# Designing a minibinder against a VapC family toxin

The target was a VapC family toxin from a type II toxin-antitoxin system in Pseudomonadaceae.

Target sequence: MILLDTHILIWAATDDPRLTPKARQMIESALDNGQPVHFSAISLAEVAIKASLAKKSLGVEPDDLRRASLEGGLRELPFVGAHAVALRALPLHEDHKDPHDRMLVAQAQVEGLQLVTADAKLERYGSAVLYLKSR

Starting minibinder: QSSSDRLFDAAVLLAIRSHERLLRRGNHSPERREEILRTLRRLYRRYRRRRRRRRGGGDDDDDEEEEEQ

Structure prediction before any mutation:
């Protein structure tokens, strides 16, 4: 069972060609085999926060993203206290300060999901992270 | 029909709505406006192709048709 990081979620939910064929096939296979594909309330919060900071906008409105994701059969993962507590145990790296990424990793660890990401820096958080690079 | 069709059908519709909104904002150079229109034509074609496939056209082409360059 998988959890999509924010960028993978956006690319899948907006028909963005930056979603690689490998990532698309993984999502398709999971959905078509009846396996849950999750997105996080943290990703919606990230989109909302960055939309308020125009230069950092991710190019999609958070309510549009949520609606398309739910209509597409993705499952929303709320952020709860257990995820917040687990954040304490994650290493803090000097070259990786994005709190949203760390929260997503914590959620994946607590919920026993694999976080699918295109960000190689997240791979250092261990087996809960599935890094998919383009060729 | 398939569960993944739900997601990617919704994705094409969101992309269409987003580009229609962008087009309505105005203040685009002629080149930028043509780029937005070109993207919308591609998205409408993708949407029609996906609907045709759901109606039983199992011999559809590859994943996506490239724009001619």
């Amino acid at each position: 069972m998988i959890l999509l990081d924010t960028h993978i979620l956006i690319w899948a939910a907006t028909d963005d060609p930056r979603l690689t064929p490998k990532a698309r096939q993984m999502i398709e296979s999971a959905l078509d085999n009846g396996q849950p594909v999750h997105f996080s309330a943290i990703s919606l919060a990230e989109v909302a926060i960055k939309a308020s900071l125009a230069k950092k906008s991710l190019g999609v409105e958070p309510d549009d993203l949520r609606r398309a994701s739910l209509e597409g059969g993705l499952r929303e993962l709320p952020f709860v206290g257990a995820h917040a507590v687990a954040l304490r145990a994650l290493p803090l790296h000097e070259d990786h300060k994005d709190p949203h990424d760390r929260m997503l990793v914590a959620q994946a660890q607590v919920e026993g999901l694999q976080l699918v990401t295109a960000d190689a820096k997240l791979e250092r958080y261990g087996s809960a992270v599935l890094y998919l690079k383009s060729r | 029909q398939s569960s993944s069709d739900r997601l990617f059908d919704a994705a094409v519709l969101l992309a269409i709505r987003s580009h229609e909104r962008l087009l309505r904002r105005g203040n685009h150079s002629p080149e930028r406006r043509e780029e937005i229109l070109r993207t919308l034509r591609r998205l409408y074609r993708r949407y029609r192709r996906r609907r045709r496939r759901r109606r039983g056209g199992g011999d559809d082409d590859d994943d996506e048709e490239e724009e001619e360059q």

Every structure and every shift in binding described here came from computer prediction, and none was measured in the lab.

## The binder's second helix

Arg32Glu left predicted binding about the same as in the starting design, which remained the running best. This position in the binder's second helix had no steady contact with the target as either arginine or glutamate, which probably explains why reversing its charge mattered so little.

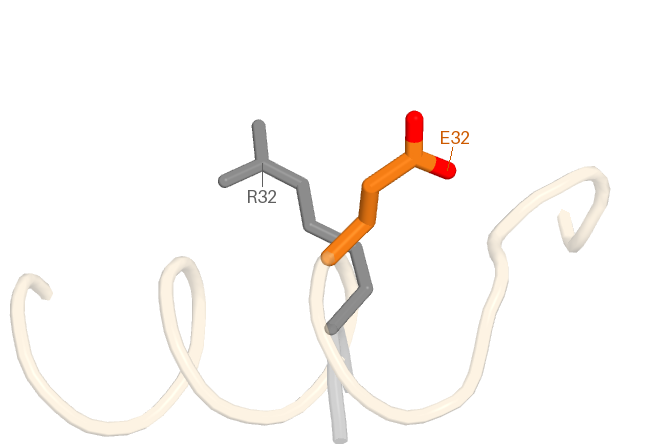
Arg32Glu, with the old side chain in gray and the new one in orange; target residues, blue in these close-ups, are too distant to appear here. Each close-up shows one of several predicted models, with close polar atoms joined by dashes; the discussion ignores those that don't recur across predictions.

## The start of the first helix

Ser3Leu and Ala10Val together made the modelled interaction much weaker. Binder Ser3 had rested against target Leu31, while Ala10 had only grazed target Ala68, Glu71 and Gly72. The mutant could not be placed reliably on the target, so there were no new contacts to inspect. Both changes added bulk, and either might have crowded the helix away from the surface. Neither was kept.

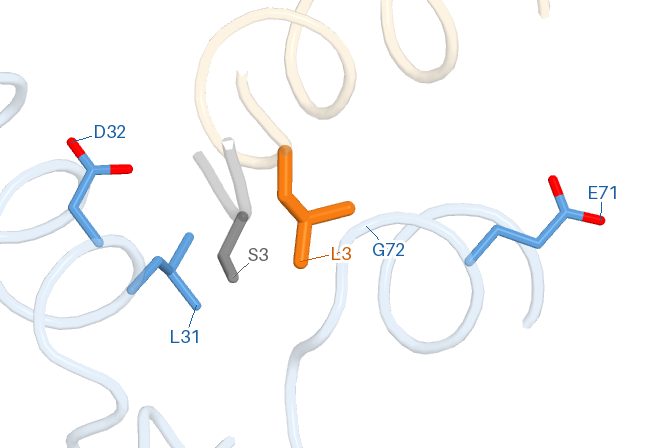
Ser3Leu with target Leu31, Asp32, Glu71 and Gly72.

Arg6Asn with Ala11Asn was predicted to impair binding. Binder Arg6 had hydrogen-bonded to the backbone of target Glu71 and lain against Gly72, and Ala11 had sat on target Ala13, Thr14 and Asp15. With the two asparagines, the binding mode became uncertain. Asparagine may have been too short to replace the arginine, or too large and polar to replace the alanine. The pair was dropped without separating those possibilities.

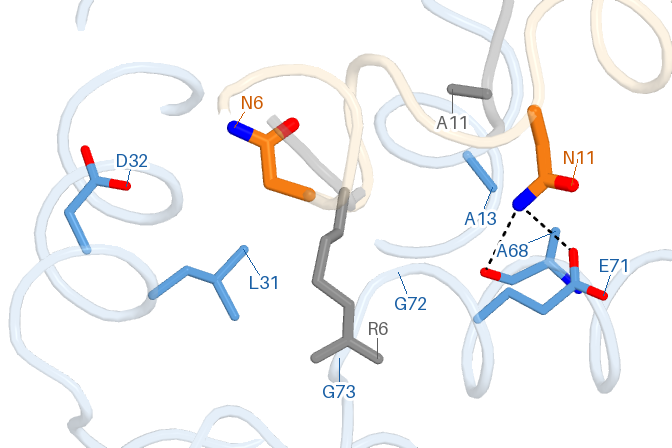
Arg6Asn and Ala11Asn with target Ala13, Leu31, Asp32, Ala68, Glu71, Gly72 and Gly73.

With Ser4Lys, predicted binding was far weaker. Binder Ser4 had nestled against target Glu28 and Leu31 and formed hydrogen bonds with Asp32, including through the backbone. A lysine might look attractive beside these acidic residues, yet the mutant had no dependable docked position. Close hydrogen bonding by a small side chain seems to have mattered more here than complementary charge, and the serine stayed.

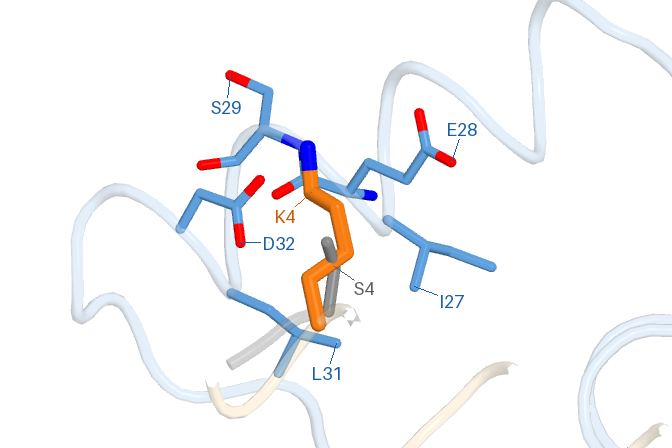
Ser4Lys, laid onto the earlier design's pose, with target Ile27, Glu28, Ser29, Leu31 and Asp32.

Ser3Pro was predicted to improve binding, and this mutant became the running best. The proline kept the serine's contact with target Leu31 and also touched Asp32. Farther along the helix, binder Phe8 picked up target Ala12, and binder Ala15 met target Thr14. Proline disrupts the middle of a helix but often fits well in its first turn, where its compact, rigid ring may have helped seat the helix.

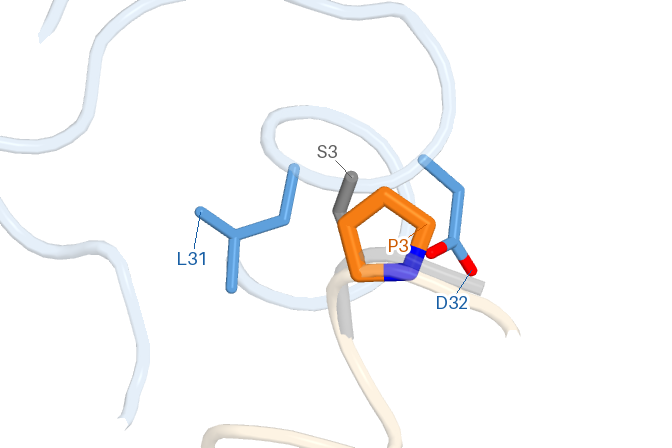
Ser3Pro with target Leu31 and Asp32.

Pro3His made the modelled interaction weaker, so proline was retained. The histidine still lay on target Leu31 and had a backbone hydrogen bond to Asp32, but it no longer packed against that aspartate, and binder Phe8 lost its contact with target Ala12. A larger, more polar ring may have shifted the helix enough to outweigh the added hydrogen bond.

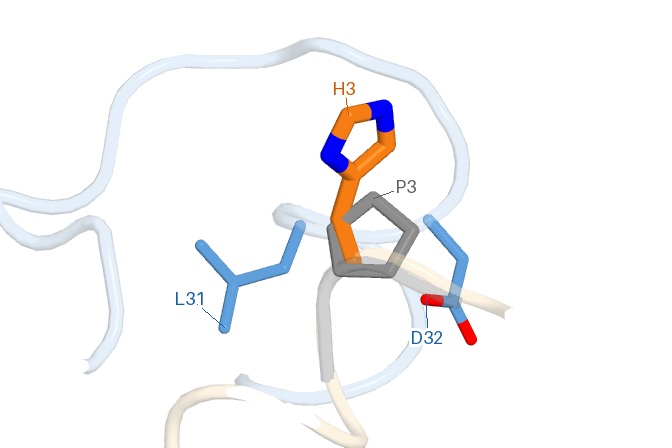
Pro3His with target Leu31 and Asp32.

## Around the target's Leu31 and Leu74

The Leu7Phe mutant was predicted to bind more tightly and took over as the running best. Binder Leu7 had occupied a largely nonpolar patch formed by target Leu31, Gly72 and Leu74. Phenylalanine held all of these and extended to Ala12 and Ala13, while binder Leu14 also gained contact with target Ala13. The broad aromatic ring apparently filled the patch more completely, a benefit that survived the loss of the hydrogen bond from binder Arg6 to target Glu71.

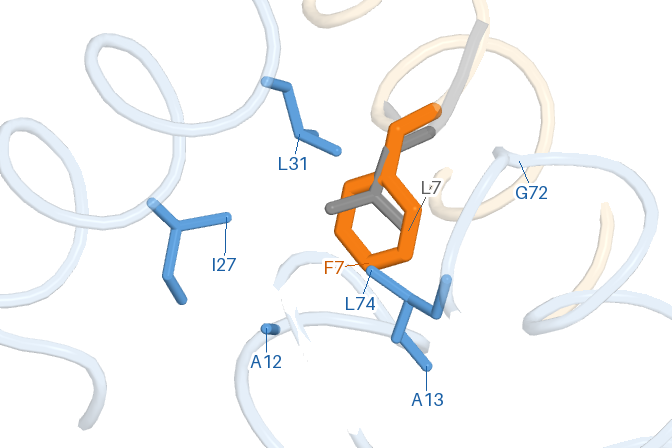
Leu7Phe with target Ala12, Ala13, Ile27, Leu31, Gly72 and Leu74.

Pro3Val made no real difference to predicted binding, and the running best kept its proline. Both residues rested on target Leu31, and valine added a backbone hydrogen bond to Asp32. Proline's rigidity was therefore probably not essential. Given the results with serine and histidine, a compact nonpolar side chain looked like the common requirement.

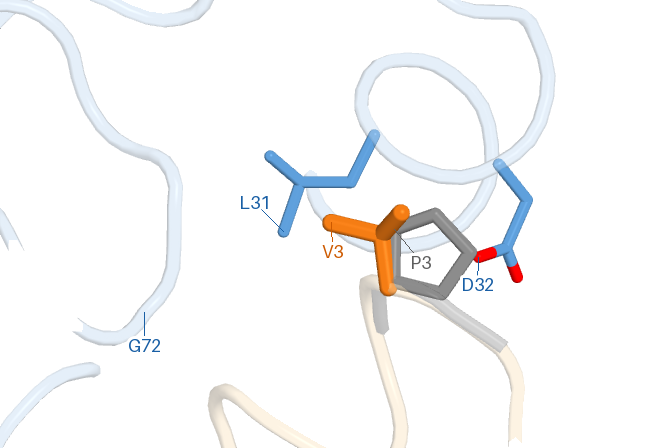
Pro3Val with target Leu31, Asp32 and Gly72.

Combining Ser4Thr with Phe7Leu was predicted to impair binding severely, and the pair was discarded. No trustworthy complex emerged to show what became of the hydrogen bonds from binder Ser4 to target Asp32, or of the packing around Phe7. Returning to leucine presumably gave up the earlier gain, but leucine had allowed docking in previous designs. That cast suspicion on threonine, whose extra methyl group may not have fitted beside target Glu28 and Leu31, although it was never tested alone.

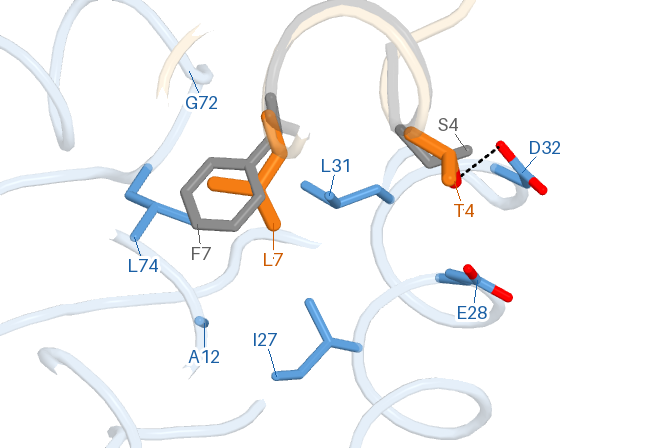
Ser4Thr and Phe7Leu with target Ala12, Ile27, Glu28, Leu31, Asp32, Gly72 and Leu74.

## The middle of the first helix

Phe8Ser plus Val12His left the modelled interaction about as strong as before, and neither was carried forward. Binder Phe8 had spread across target Ala12, Leu19, Arg24 and Glu28, whereas serine only brushed Glu28. Histidine likewise made little of the contact that Val12 had with target Asp15. Packing also disappeared between binder Ser4 and target Leu31, binder Phe7 and target Ala13, and binder Arg46 and target Asp15, while Arg6 regained its hydrogen bond to target Glu71. The contacts did not explain why so much packing could go at so little cost.

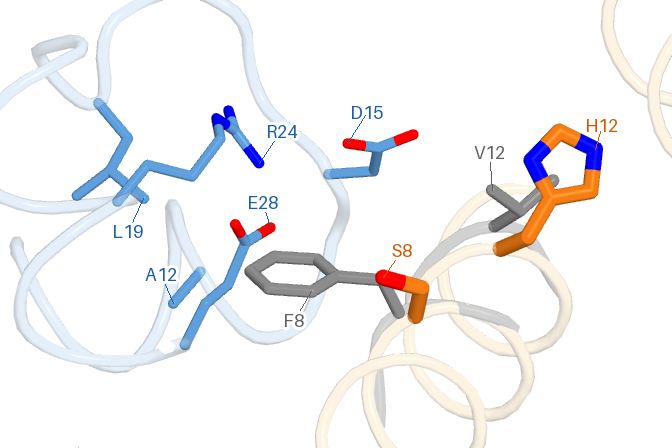
Phe8Ser and Val12His with target Ala12, Asp15, Leu19, Arg24 and Glu28.

Predicted binding was weaker with Leu14Arg and Arg21Met, so both were set aside. Binder Leu14 had been tucked among target Ala13, Thr14, Val60, Asp64 and Ala68, and the arginine retained only Ala68. Binder Arg21 had touched target Glu61 and formed a salt bridge with Asp64, whereas methionine made no lasting contact. Binder Phe7 also slipped off target Ala13, and Ala15 off target Thr14. Putting a charge into a nonpolar packing position was a plausible cause, but so was losing the salt bridge.

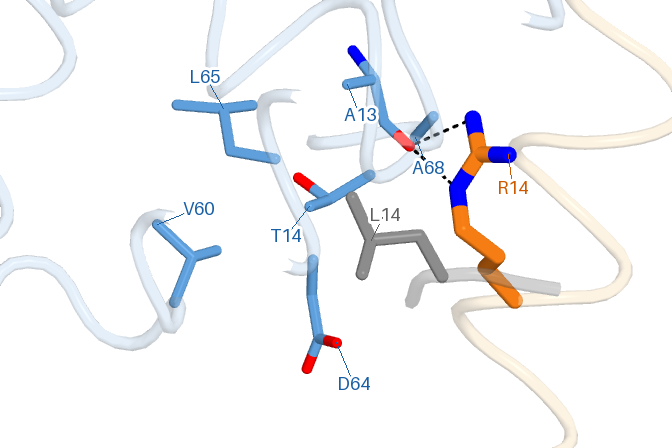
Leu14Arg with target Ala13, Thr14, Val60, Asp64, Leu65 and Ala68.

With Ala15Gly and Ser18Val, the modelled interaction got stronger, and both entered the running best. Binder Ser18 had only skimmed target Gly59 and Val60, and valine packed against them, giving this loop a nonpolar partner. Glycine at binder position 15 largely gave up the alanine's contact with target Thr14, perhaps letting the helix settle closer. In the second helix, Arg42 gained contact with target Pro17, while Arg46 stopped packing on target Asp15. The gain could not be assigned to either change alone.

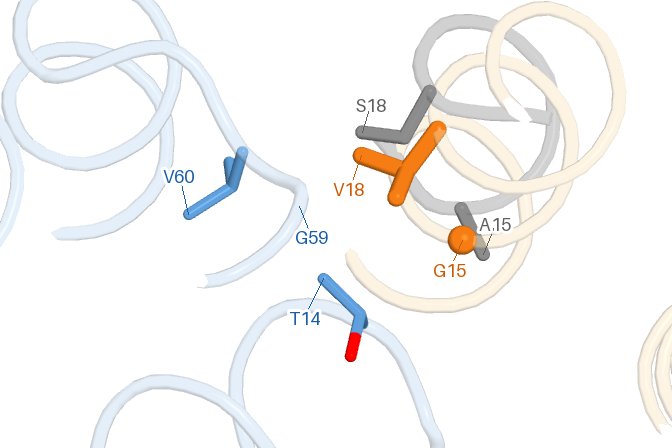
Ala15Gly and Ser18Val with target Thr14, Gly59 and Val60.

## The loop around the target's Asp15

Thr39Asn together with Arg46Lys was predicted to improve binding, making this mutant the running best. Binder Thr39 had been only loosely in touch with target Pro17, and asparagine had no steady partner. Lysine at position 46 preserved the arginine's salt bridge with target Asp15 and added packing against it, though it too sat near the like-charged target Arg24. The slimmer tip of lysine may have fitted the aspartate better, but a contribution from Asn39 could not be excluded.

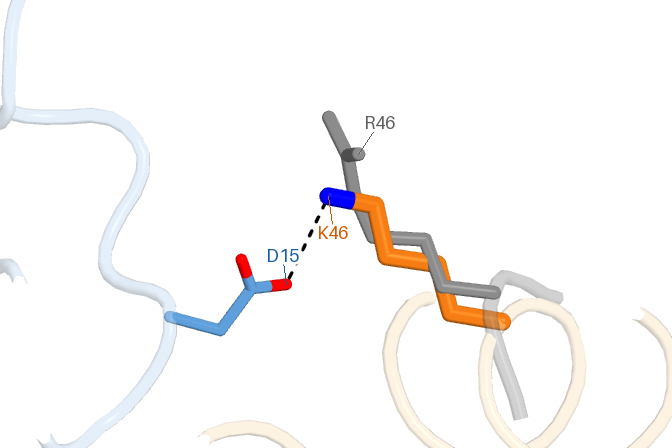
Arg46Lys with target Asp15.

## The surface near the target's Thr14 and Asp64

Arg17Leu had little effect on predicted binding and was not adopted. Binder Arg17 had formed a salt bridge with target Asp64, which the leucine scarcely reached. Meanwhile, binder Leu14 gained contact with target Ala68. That packing may have offset the loss, or the bridge may have been worth little with binder Arg21 also available to pair with Asp64.

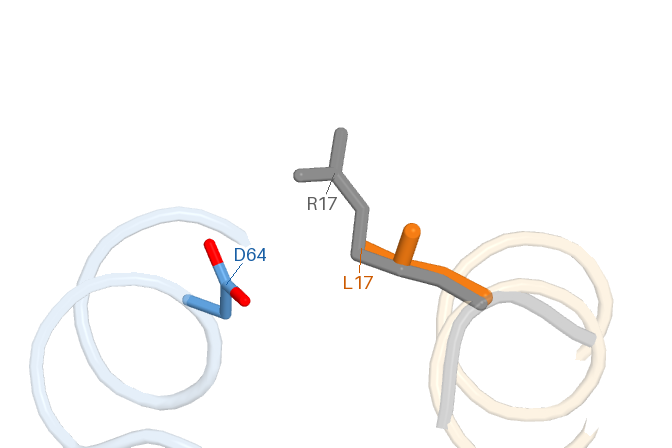
Arg17Leu with target Asp64.

Pairing Arg17Leu with Gly58Ile also left predicted binding essentially unchanged, so the running best stood. Again the salt bridge to target Asp64 vanished and binder Leu14 reached target Ala68. Position 58, in a binder loop, had no persistent target contact as glycine or isoleucine, so the added nonpolar side chain apparently had nothing on the target to pack against.

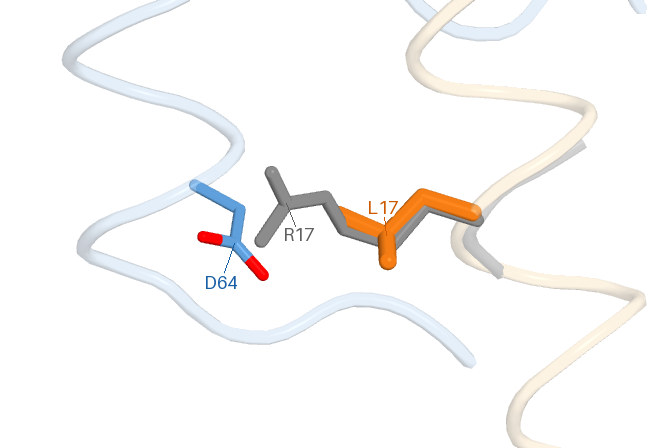
Arg17Leu, from the mutant that also carried Gly58Ile, with target Asp64.

The mutant carrying Phe7Tyr and Gly15Phe was predicted to bind far more weakly and was dropped. Its position on the target was too uncertain to read contacts from. Tyrosine would have brought a hydroxyl into the nonpolar patch around target Ala12, Ala13, Leu31, Gly72 and Leu74, where it could be hard to satisfy. Phenylalanine at binder position 15 would have put a large ring beside target Thr14, where only alanine and glycine had sat. Either could have dislodged the helix.

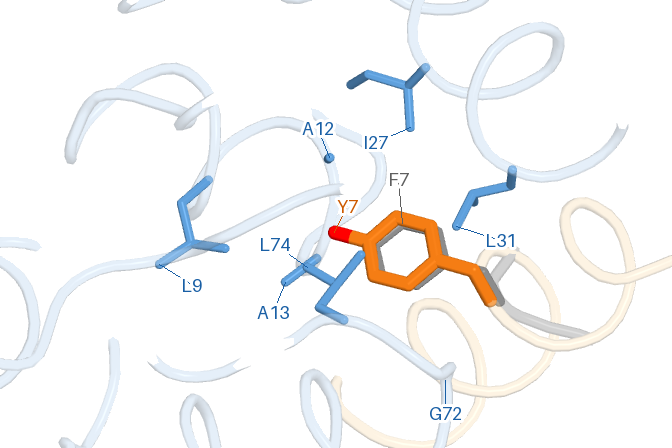
Phe7Tyr with target Leu9, Ala12, Ala13, Ile27, Leu31, Gly72 and Leu74.

Val12Ile and Arg21Leu left the modelled interaction much as it was, and neither was kept. Isoleucine lay against target Asp15 just as valine had. Leucine at binder position 21 lost the salt bridge to target Asp64 and found no stable replacement, though binder Arg17 was still present. This tolerance suggested that Leu14Arg had been the more damaging change in its earlier pairing with Arg21Met, although the surrounding sequence had since changed.

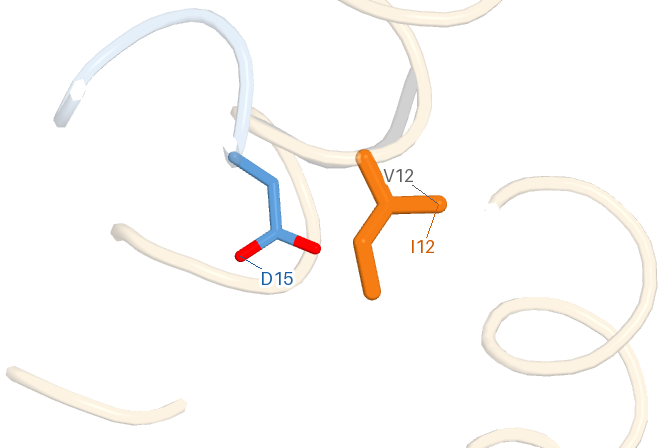
Val12Ile with target Asp15.

With Gly15Asp and Val18Leu, predicted binding was much weaker, and the running best was left as it was. The binder's new aspartate pressed against target Thr14, which glycine had hardly touched, and Leu18 contacted target Val60 as valine had. The losses appeared at binder Leu14, which came away from target Ala13, Val60 and Asp64. One or both larger side chains may have propped the helix off the surface, and the aspartate also brought negative charge toward an already acidic region.

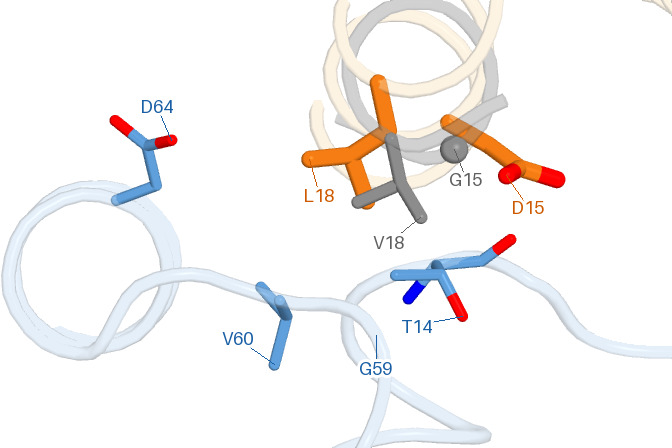
Gly15Asp and Val18Leu with target Thr14, Gly59, Val60 and Asp64.

## What this target wants from a binder

The best design overall carried Ser3Pro, Leu7Phe, Ala15Gly, Ser18Val, Thr39Asn and Arg46Lys. It was predicted to bind far more tightly than the starting design, and its interface was modelled with confidence.

Final sequence: QSPSDRFFDAAVLLGIRVHERLLRRGNHSPERREEILRNLRRLYRKYRRRRRRRRGGGDDDDDEEEEEQ

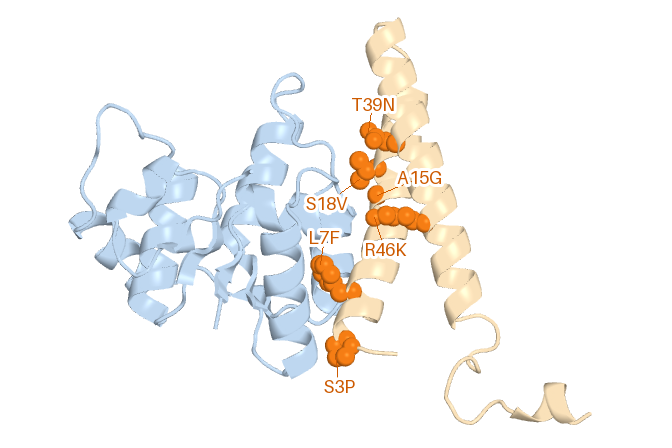
The whole final complex, with the target in pale blue, the binder in pale orange and side chains that differ from the start as orange spheres.

The predictions favor a close-fitting first helix with nonpolar anchors. Binder position 7 suits phenylalanine, which spans target Ala12, Ala13, Leu31, Gly72 and Leu74. Position 14 appears to need a nonpolar residue such as leucine against target Ala13, Thr14 and Val60, with valine at position 18 also covering Val60. At the start of the helix, they favor proline or valine at position 3 on target Leu31, and serine at position 4 to hydrogen-bond with target Asp32. Positions 11 and 15, beside target Thr14, seem best kept small, as alanine and glycine.

From the second helix, the favored arrangement has binder Arg42 and Lys46 forming salt bridges with target Asp15, and Leu43 packed against it. Other contacts looked more negotiable: either Arg17 or Arg21 could give up its bridge to target Asp64, and Phe8 and Val12 could be replaced together with little predicted effect.

The predictions argue most directly against lysine at binder position 4 and histidine at position 3. Evidence from paired changes also cautions against threonine at 4, extra bulk at 10 or 11, tyrosine at 7, arginine at 14, a large or acidic residue at 15 and leucine at 18. Across these positions, the modelled interface favors side chains that fill the nonpolar patches while leaving the helix room to lie close to the target.